The starting design is a nanobody of 115 residues, modelled with its three CDR loops against a largely acidic patch of glutathione synthase from Chryseobacterium. All structures and outcomes here are computed, and none was measured in an assay.

Target sequence: MAQVNFNEDDFIRTEDGNYEIEYTINEIGLGSNLIVERKQADGNYEVVTAEITRKDDSVFIVWSEPFNGRLIFEK

Starting nanobody: QLQLVESGGGLVQAGGSMRLSCAASRNFDFRYMGWHRQAPGKQRELVAKIVGSSIYYADSVKGRFTISRDNTKNTVYLQMNSLKVEDTAVYYCAARVGDDIDRYWGQGTQVTVSS

The predicted pose of the binder on its target:
């Protein structure tokens, strides 16, 4: 099981007013069993039910606002 | 320790073009690289950023500026076309490395657009 950290600056605002982060197959492999976690103020992580969409060779994590967190995945 | 060095700034007439470069002092795996600018008496503002393969532009520069990167040279570029006097500012390169929370900043390069 692998993970990558992300920062709120990594989000890009979408046309519909949401925010997304793109990860490619080169970055996370197939990227199966995806879990998105938000970093809380106390340093702990909580699972969030972010929308996950796939397009071409990319995975997009979509949320209503930027946040600091991590993506947990299996290659 | 990561160092970012901007270059390519200078004086240019309105309507002109200029290309800024930001070279990283060592090879590193960037997800985030961006350009910010600060005009006299104003707050530093995001101009453009690359996050992985995604690109963002501020509305004020969309269609005129192009951000790109060359991973073989550890360099990010900002191509600025159709320059306006309002683009006059110090332009700063920014990057984050690994799991770092804070961005690393360059020293800045002055861009002056004259009418």
């Amino acid at each position: 099981m692998a993970q990558v950290n992300f920062n709120e600056d990594d989000f890009i605002r979408t046309e519909d007013g949401n925010y997304e982060i793109e990860y490619t197959i080169n970055e996370i492999g197939l990227g199966s069993n995806l879990i998105v976690e938000r970093k809380q103020a106390d340093g702990n992580y909580e699972v969030v039910t972010a929308e996950i969409t796939r397009k071409d060779d990319s995975v997009f994590i979509v949320w209503s606002e930027p946040f600091n967190g991590r993506l947990i995945f299996e290659k | 320790q990561l160092q970012l060095v901007e270059s390519g700034g200078g004086l240019v007439q309105a309507g002109g073009s200029m290309r800024l470069s930001c070279a990283a002092s060592r090879n590193f795996d960037f997800r985030y690289m961006g350009w910010h600018r600060q005009a006299p008496g104003k707050q530093r503002e995001l101009v453009a950023k690359i996050v992985g393969s995604s690109i963002y532009y501020a509305d004020s520069v969309k269609g005129r500026f192009t951000i790109s990167r060359d991973n073989t040279k550890n360099t990010v570029y900002l191509q600025m076309n159709s320059l306006k006097v309002e683009d006059t500012a110090v332009y700063y390169c920014a990057a984050r490395v690994g799991d770092d929370i804070d961005r690393y900043w360059g020293q800045g390069t002055q861009v002056t657009v004259s009418s």

Numbering runs sequentially along each chain and follows no antibody scheme. In CDR1, R31 forms a salt bridge with target E27, rests against target Y23 and hydrogen bonds to the backbone of target E22, while Y32 lies against target D9. In CDR2, K49 bonds to the backbone of target D9 and F11, V51 touches target D10, S53 and S54 bond to target E22, and Y56 leans on target I12. In CDR3, R96 pairs with target D10, R103 pairs with target D9, and D99 bonds to target N5. Each variant is made from and compared with the current lead, initially this design.

What happens with R31K+S53G, in CDR1 and CDR2?

Prediction: The variant comes out far behind. It cannot be placed reliably on the target, so its contacts are unknown. Lysine keeps the charge that suited target E27 but lacks arginine's broad, flat tip, and glycine has no hydroxyl to offer target E22. Either substitution, or both, could be responsible.

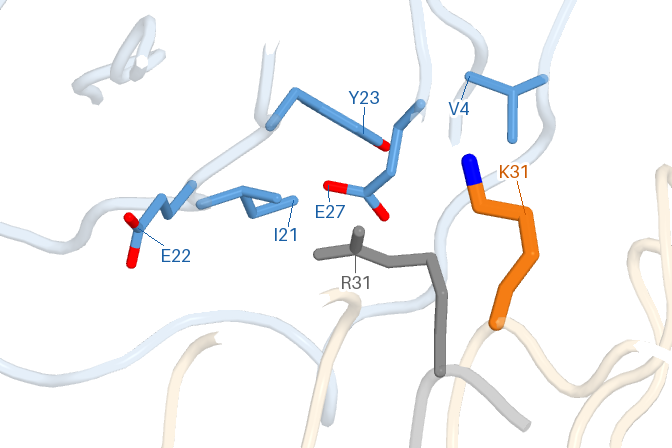
R31K near target E22, Y23 and E27, with the old side chain gray, the new one orange and target residues blue. Throughout, dashed lines are the polar contacts of just the one model drawn; the text counts only contacts that most of the models share.

How does Y56Q, in CDR2, fare?

Prediction: It outperforms the starting design in silico and becomes the current lead. Glutamine keeps tyrosine's contact with target I12 and adds a hydrogen bond to the backbone of target R13. Binder S54 now also meets target I12. The flexible amide probably suits this exposed stretch of strand better than a rigid ring.

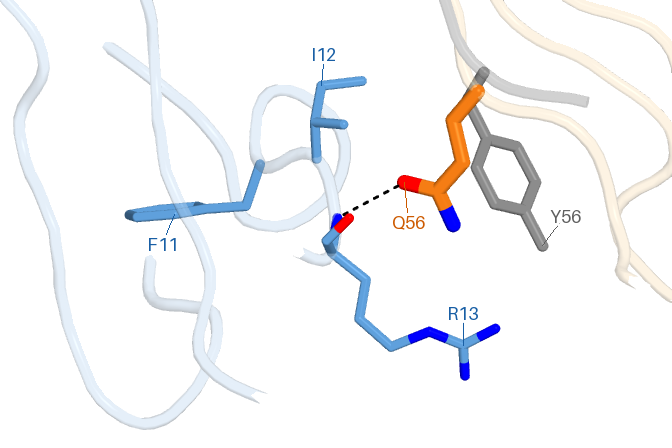
Y56Q beside target F11, I12 and R13.

What does R31Y do in CDR1?

Prediction: It is predicted to destabilize the complex greatly, and no dependable binding arrangement emerges. Tyrosine could in principle lie against target Y23 as arginine does, but it cannot form the salt bridge with target E27. Taken with the earlier lysine variant, this suggests that arginine's shape may matter along with its charge.

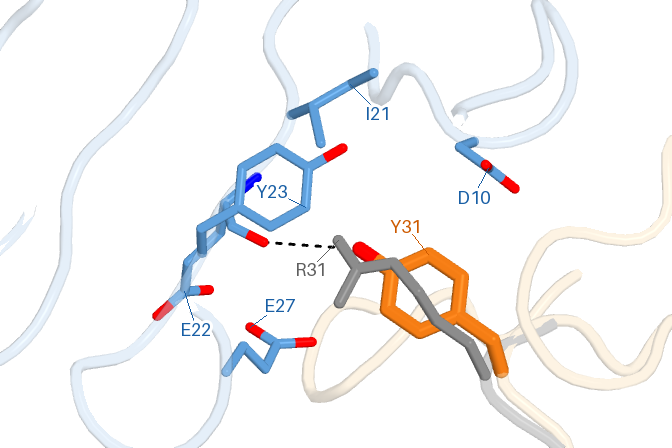
R31Y with target E22, Y23 and E27.

What follows from D99L, in CDR3?

Prediction: The variant underperforms the current lead in silico. Aspartate touches and hydrogen bonds to target N5, whereas leucine lies against target V4, and binder R96 loses its contact with target N7. A bulky nonpolar side chain may draw the loop into a less favorable position.

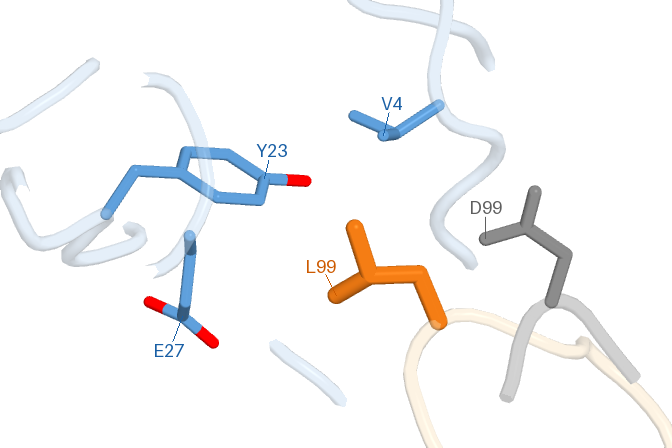
D99L near target V4, Y23 and E27, with the old binder laid onto the new pose.

How does the CDR3 pair I101P+R103M compare?

Prediction: It comes out ahead, and both substitutions join Y56Q in the current lead. The backbone of I101 bonded to target N7, which proline only grazes. Methionine stays against target D9 but gives up arginine's salt bridge. Meanwhile, binder D99 gains a hydrogen bond to the backbone of target N5. Proline may stiffen the loop in a useful shape, but the contacts do not readily explain the gain, and neither substitution can be credited alone.

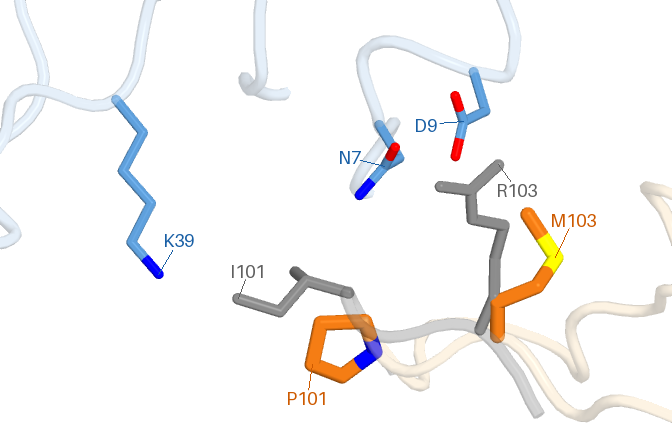
I101P+R103M with target N7, D9 and K39.

What is the effect of R96Y, in the same loop?

Prediction: The variant falls far behind the current lead, with no trustworthy placement on the target. Arginine lies against target N7 and forms a salt bridge with target D10. A neutral ring cannot balance that acid's charge, which is a likely reason for the loss.

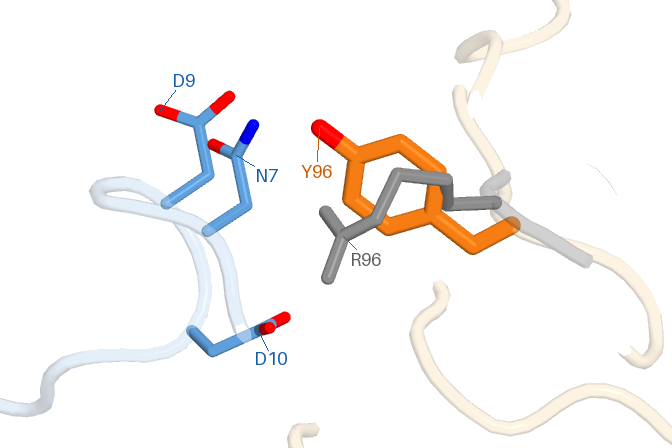
R96Y near target N7, D9 and D10, with the variant laid onto the earlier design's pose.

What does S53R do in CDR2?

Prediction: It is predicted to stabilize the complex and is carried into the current lead. Serine offered a hydrogen bond to target E22. Arginine reaches further, forming salt bridges with target E22 and D57, lying along target T24 and bonding to target S58. Both its charge and its long carbon chain plausibly suit this site, and this variant cannot distinguish their effects.

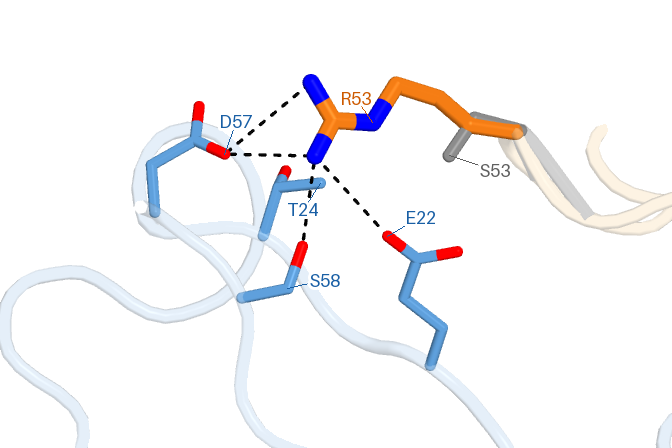
S53R among target E22, T24, D57 and S58.

Where does Y32Q+S54I, spanning CDR1 and CDR2, land?

Prediction: It underperforms in silico by a wide margin. Q32 replaces the ring's contact with target D9 by hydrogen bonds to that residue's backbone and to target D10. I54 touches target I12 and E22 but lacks serine's hydrogen bond to the latter. Binder V51, R96 and P101 gain contacts, while R31, R53 and M103 come away from target Y23, T24 and D9, respectively. That loosening may outweigh the gains, though it cannot be assigned to either substitution.

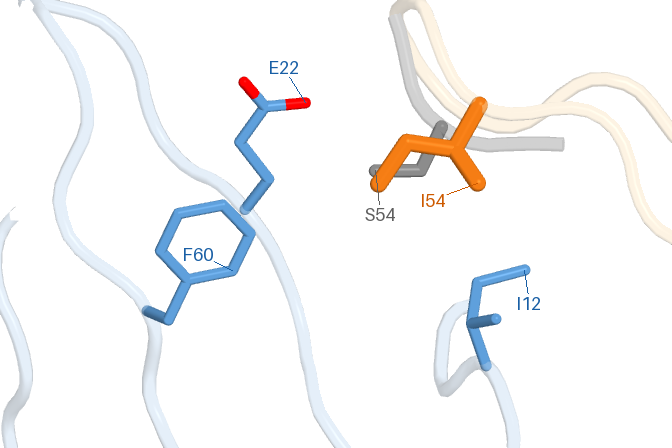
S54I beside target I12, E22 and F60.

What comes of V51I+R53F, both in CDR2?

Prediction: The pair is predicted to destabilize the complex strongly. Isoleucine keeps valine's contact with target D10 and also reaches target I12. Phenylalanine stays against target T24 but loses arginine's polar links to target E22, D57 and S58. Crowding at position 51, a poorly suited ring at 53, or both could be the cause.

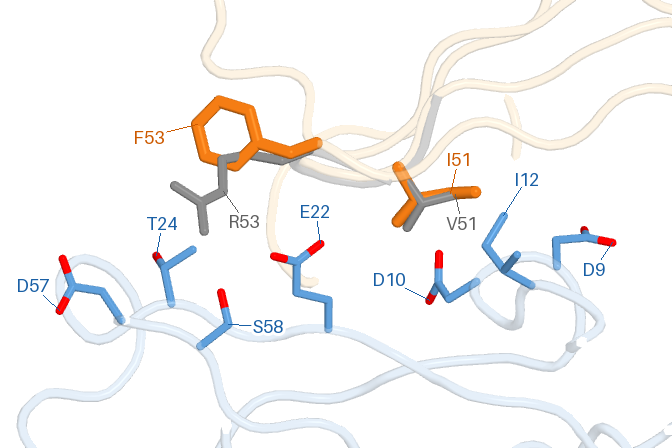
V51I+R53F with target D10, I12, E22, T24, D57 and S58.

How does V51Y fare by itself?

Prediction: It comes out far behind. Tyrosine touches target I12 and I21 as well as D10, and binder Q56 gains contact with target R13, but binder R53 lifts off target T24. The ring may be too large for the space valine fills, displacing its neighbors even as it touches more of the target.

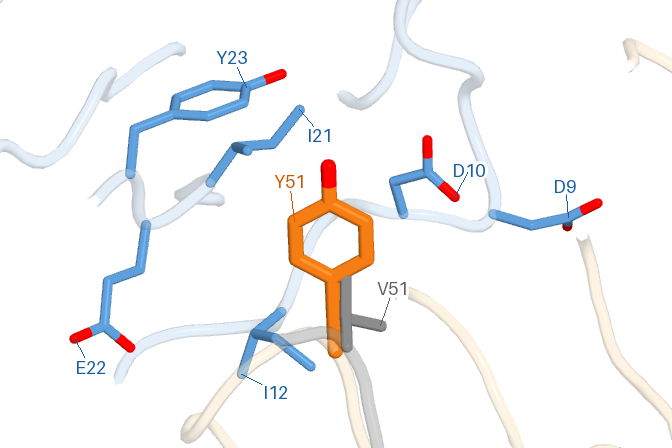
V51Y among target D10, I12 and I21.

What happens to CDR3 with R96T+D99V?

Prediction: The variant heavily underperforms the current lead in silico. Threonine loses the salt bridge with target D10 and only brushes target N7. Valine loses the hydrogen bonds to target N5 and scarcely meets it, although the backbone of binder P101 gains a bond to target N7. Loss of the charge at 96 would fit the R96Y result, but the two effects are not separated here.

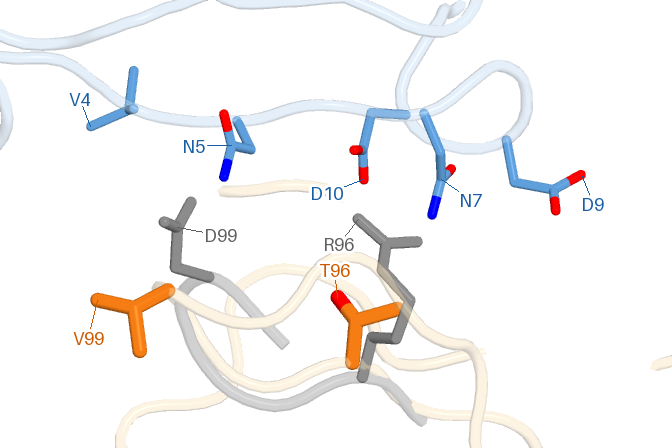
R96T+D99V with target N5, N7 and D10.

What is the result of S54M+R96Y, in CDR2 and CDR3?

Prediction: This pair is predicted to destabilize the complex severely, and its position on the target is too uncertain to interpret. Methionine lacks the hydroxyl that bonded to target E22, and tyrosine lacks the charge that paired with target D10. R96Y alone was very costly in an earlier lead, so little can be concluded about S54M.

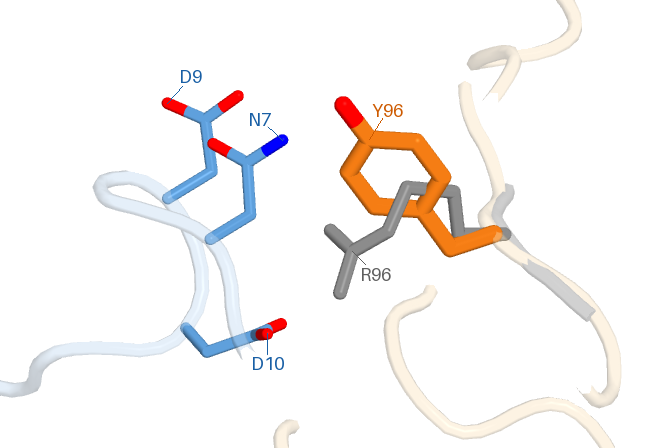
R96Y beside target N7, D9 and D10, with the variant superimposed on the earlier design's pose.

How does D99S, in CDR3, compare?

Prediction: It comes out about level, and the current lead keeps D99. Serine makes only glancing contact with target N5, giving up aspartate's hydrogen bonds to its side chain and backbone. Those bonds therefore seem dispensable, and the earlier cost of leucine more likely reflects its bulk or nonpolar character.

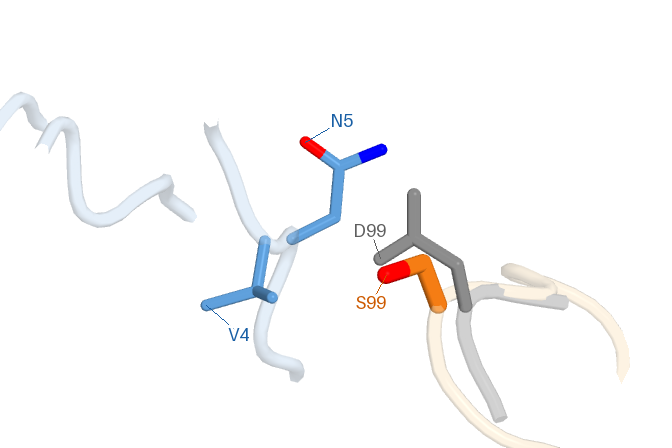
D99S near target V4 and N5.

What does Q56Y, restoring the original CDR2 residue, do?

Prediction: The variant comes out behind the current lead. Tyrosine still rests on target I12, but the bond to the backbone of target R13 disappears, as does the contact between binder S54 and target I12. This mirrors Y56Q and supports the same explanation.

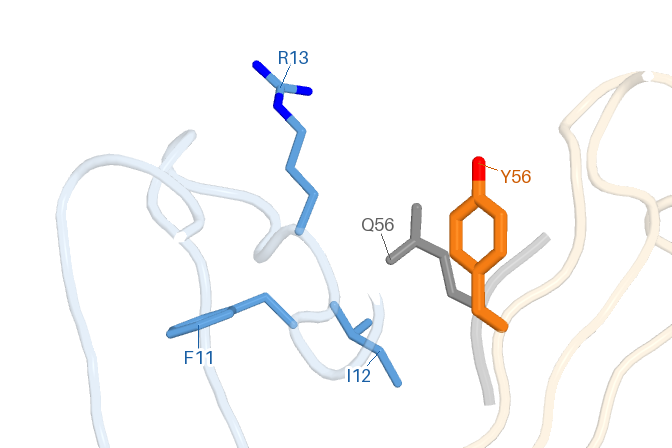
Q56Y with target F11, I12 and R13.

What is the effect of R53L, in CDR2?

Prediction: It roughly matches the current lead in silico, and R53 stays. Leucine retains the contact with target T24 without the salt bridges to target E22 and D57 or the bond to target S58. Arginine's advantage over serine may thus owe more to reaching target T24 than to charge. Phenylalanine also reached it, so that variant's loss may stem from the ring's shape or the accompanying V51I.

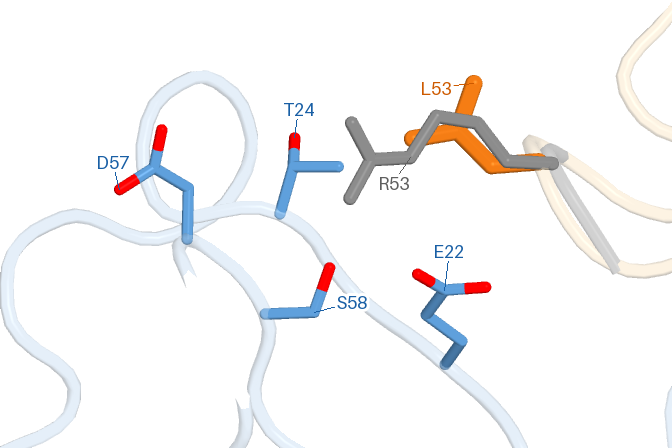
R53L among target E22, T24, D57 and S58.

How does R96Y alone behave in a lead that carries R53?

Prediction: It comes out far behind. This time the variant can be placed, and tyrosine hydrogen bonds to target N7 and D10 in place of arginine's salt bridge. Binder R31 gains a salt bridge with target D10, while D99 loses a bond to target N5 and M103 leaves target D9. Neutral hydrogen bonds appear to be a poor replacement for a positive charge at 96.

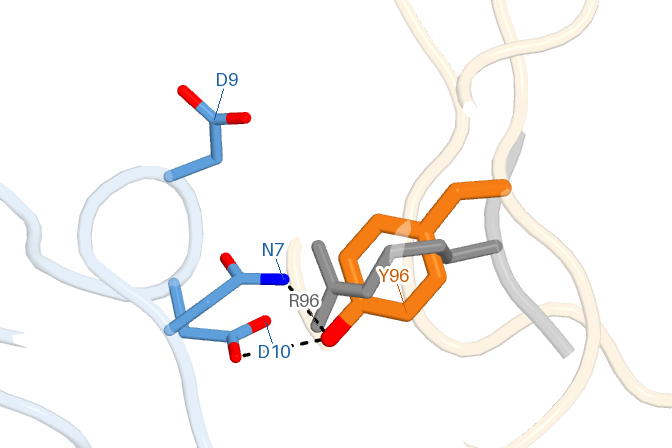
R96Y with target N7, D9 and D10.

The best design overall is S53R+Y56Q+I101P+R103M. It comes out far ahead of the starting design in the prediction, and its interface is modelled with moderate confidence. That interface also includes a salt bridge between binder framework residue D59 and target R13.

Final nanobody: QLQLVESGGGLVQAGGSMRLSCAASRNFDFRYMGWHRQAPGKQRELVAKIVGRSIQYADSVKGRFTISRDNTKNTVYLQMNSLKVEDTAVYYCAARVGDDPDMYWGQGTQVTVSS

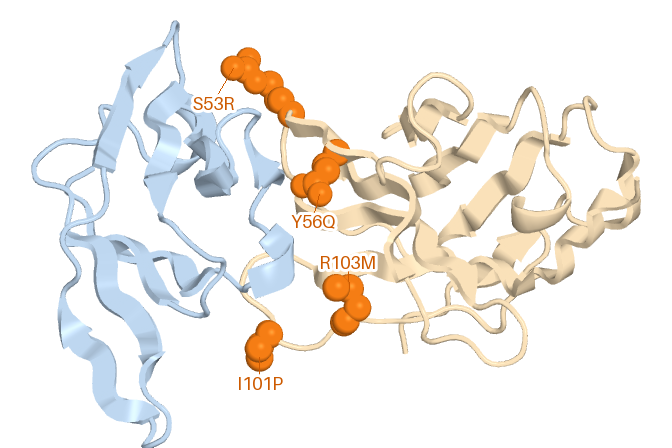
The whole final complex, with the target pale blue, the binder pale orange and side chains that differ from the start as orange spheres.

For this target, the predictions favor a binder anchored by arginines at 31 and 96, facing target E27 and D10. Every variant that replaces either falls far behind. They also favor glutamine at 56, which can bond to the backbone of target R13, and arginine or leucine at 53 to reach target T24. P101 and M103 are favored as a pair, and position 99 accepts a small polar side chain, aspartate or serine.

The evidence supports keeping a compact valine at 51. Y32 and S54 are also sensible to keep, although they change only alongside other substitutions, and the role of K49 is untested. The choices to avoid are tyrosine at 31, 51 or 96 and, less severely, tyrosine at 56 or leucine at 99. Added contacts alone are a poor guide, since the predictions appear to favor side chains that fit without displacing their neighbors.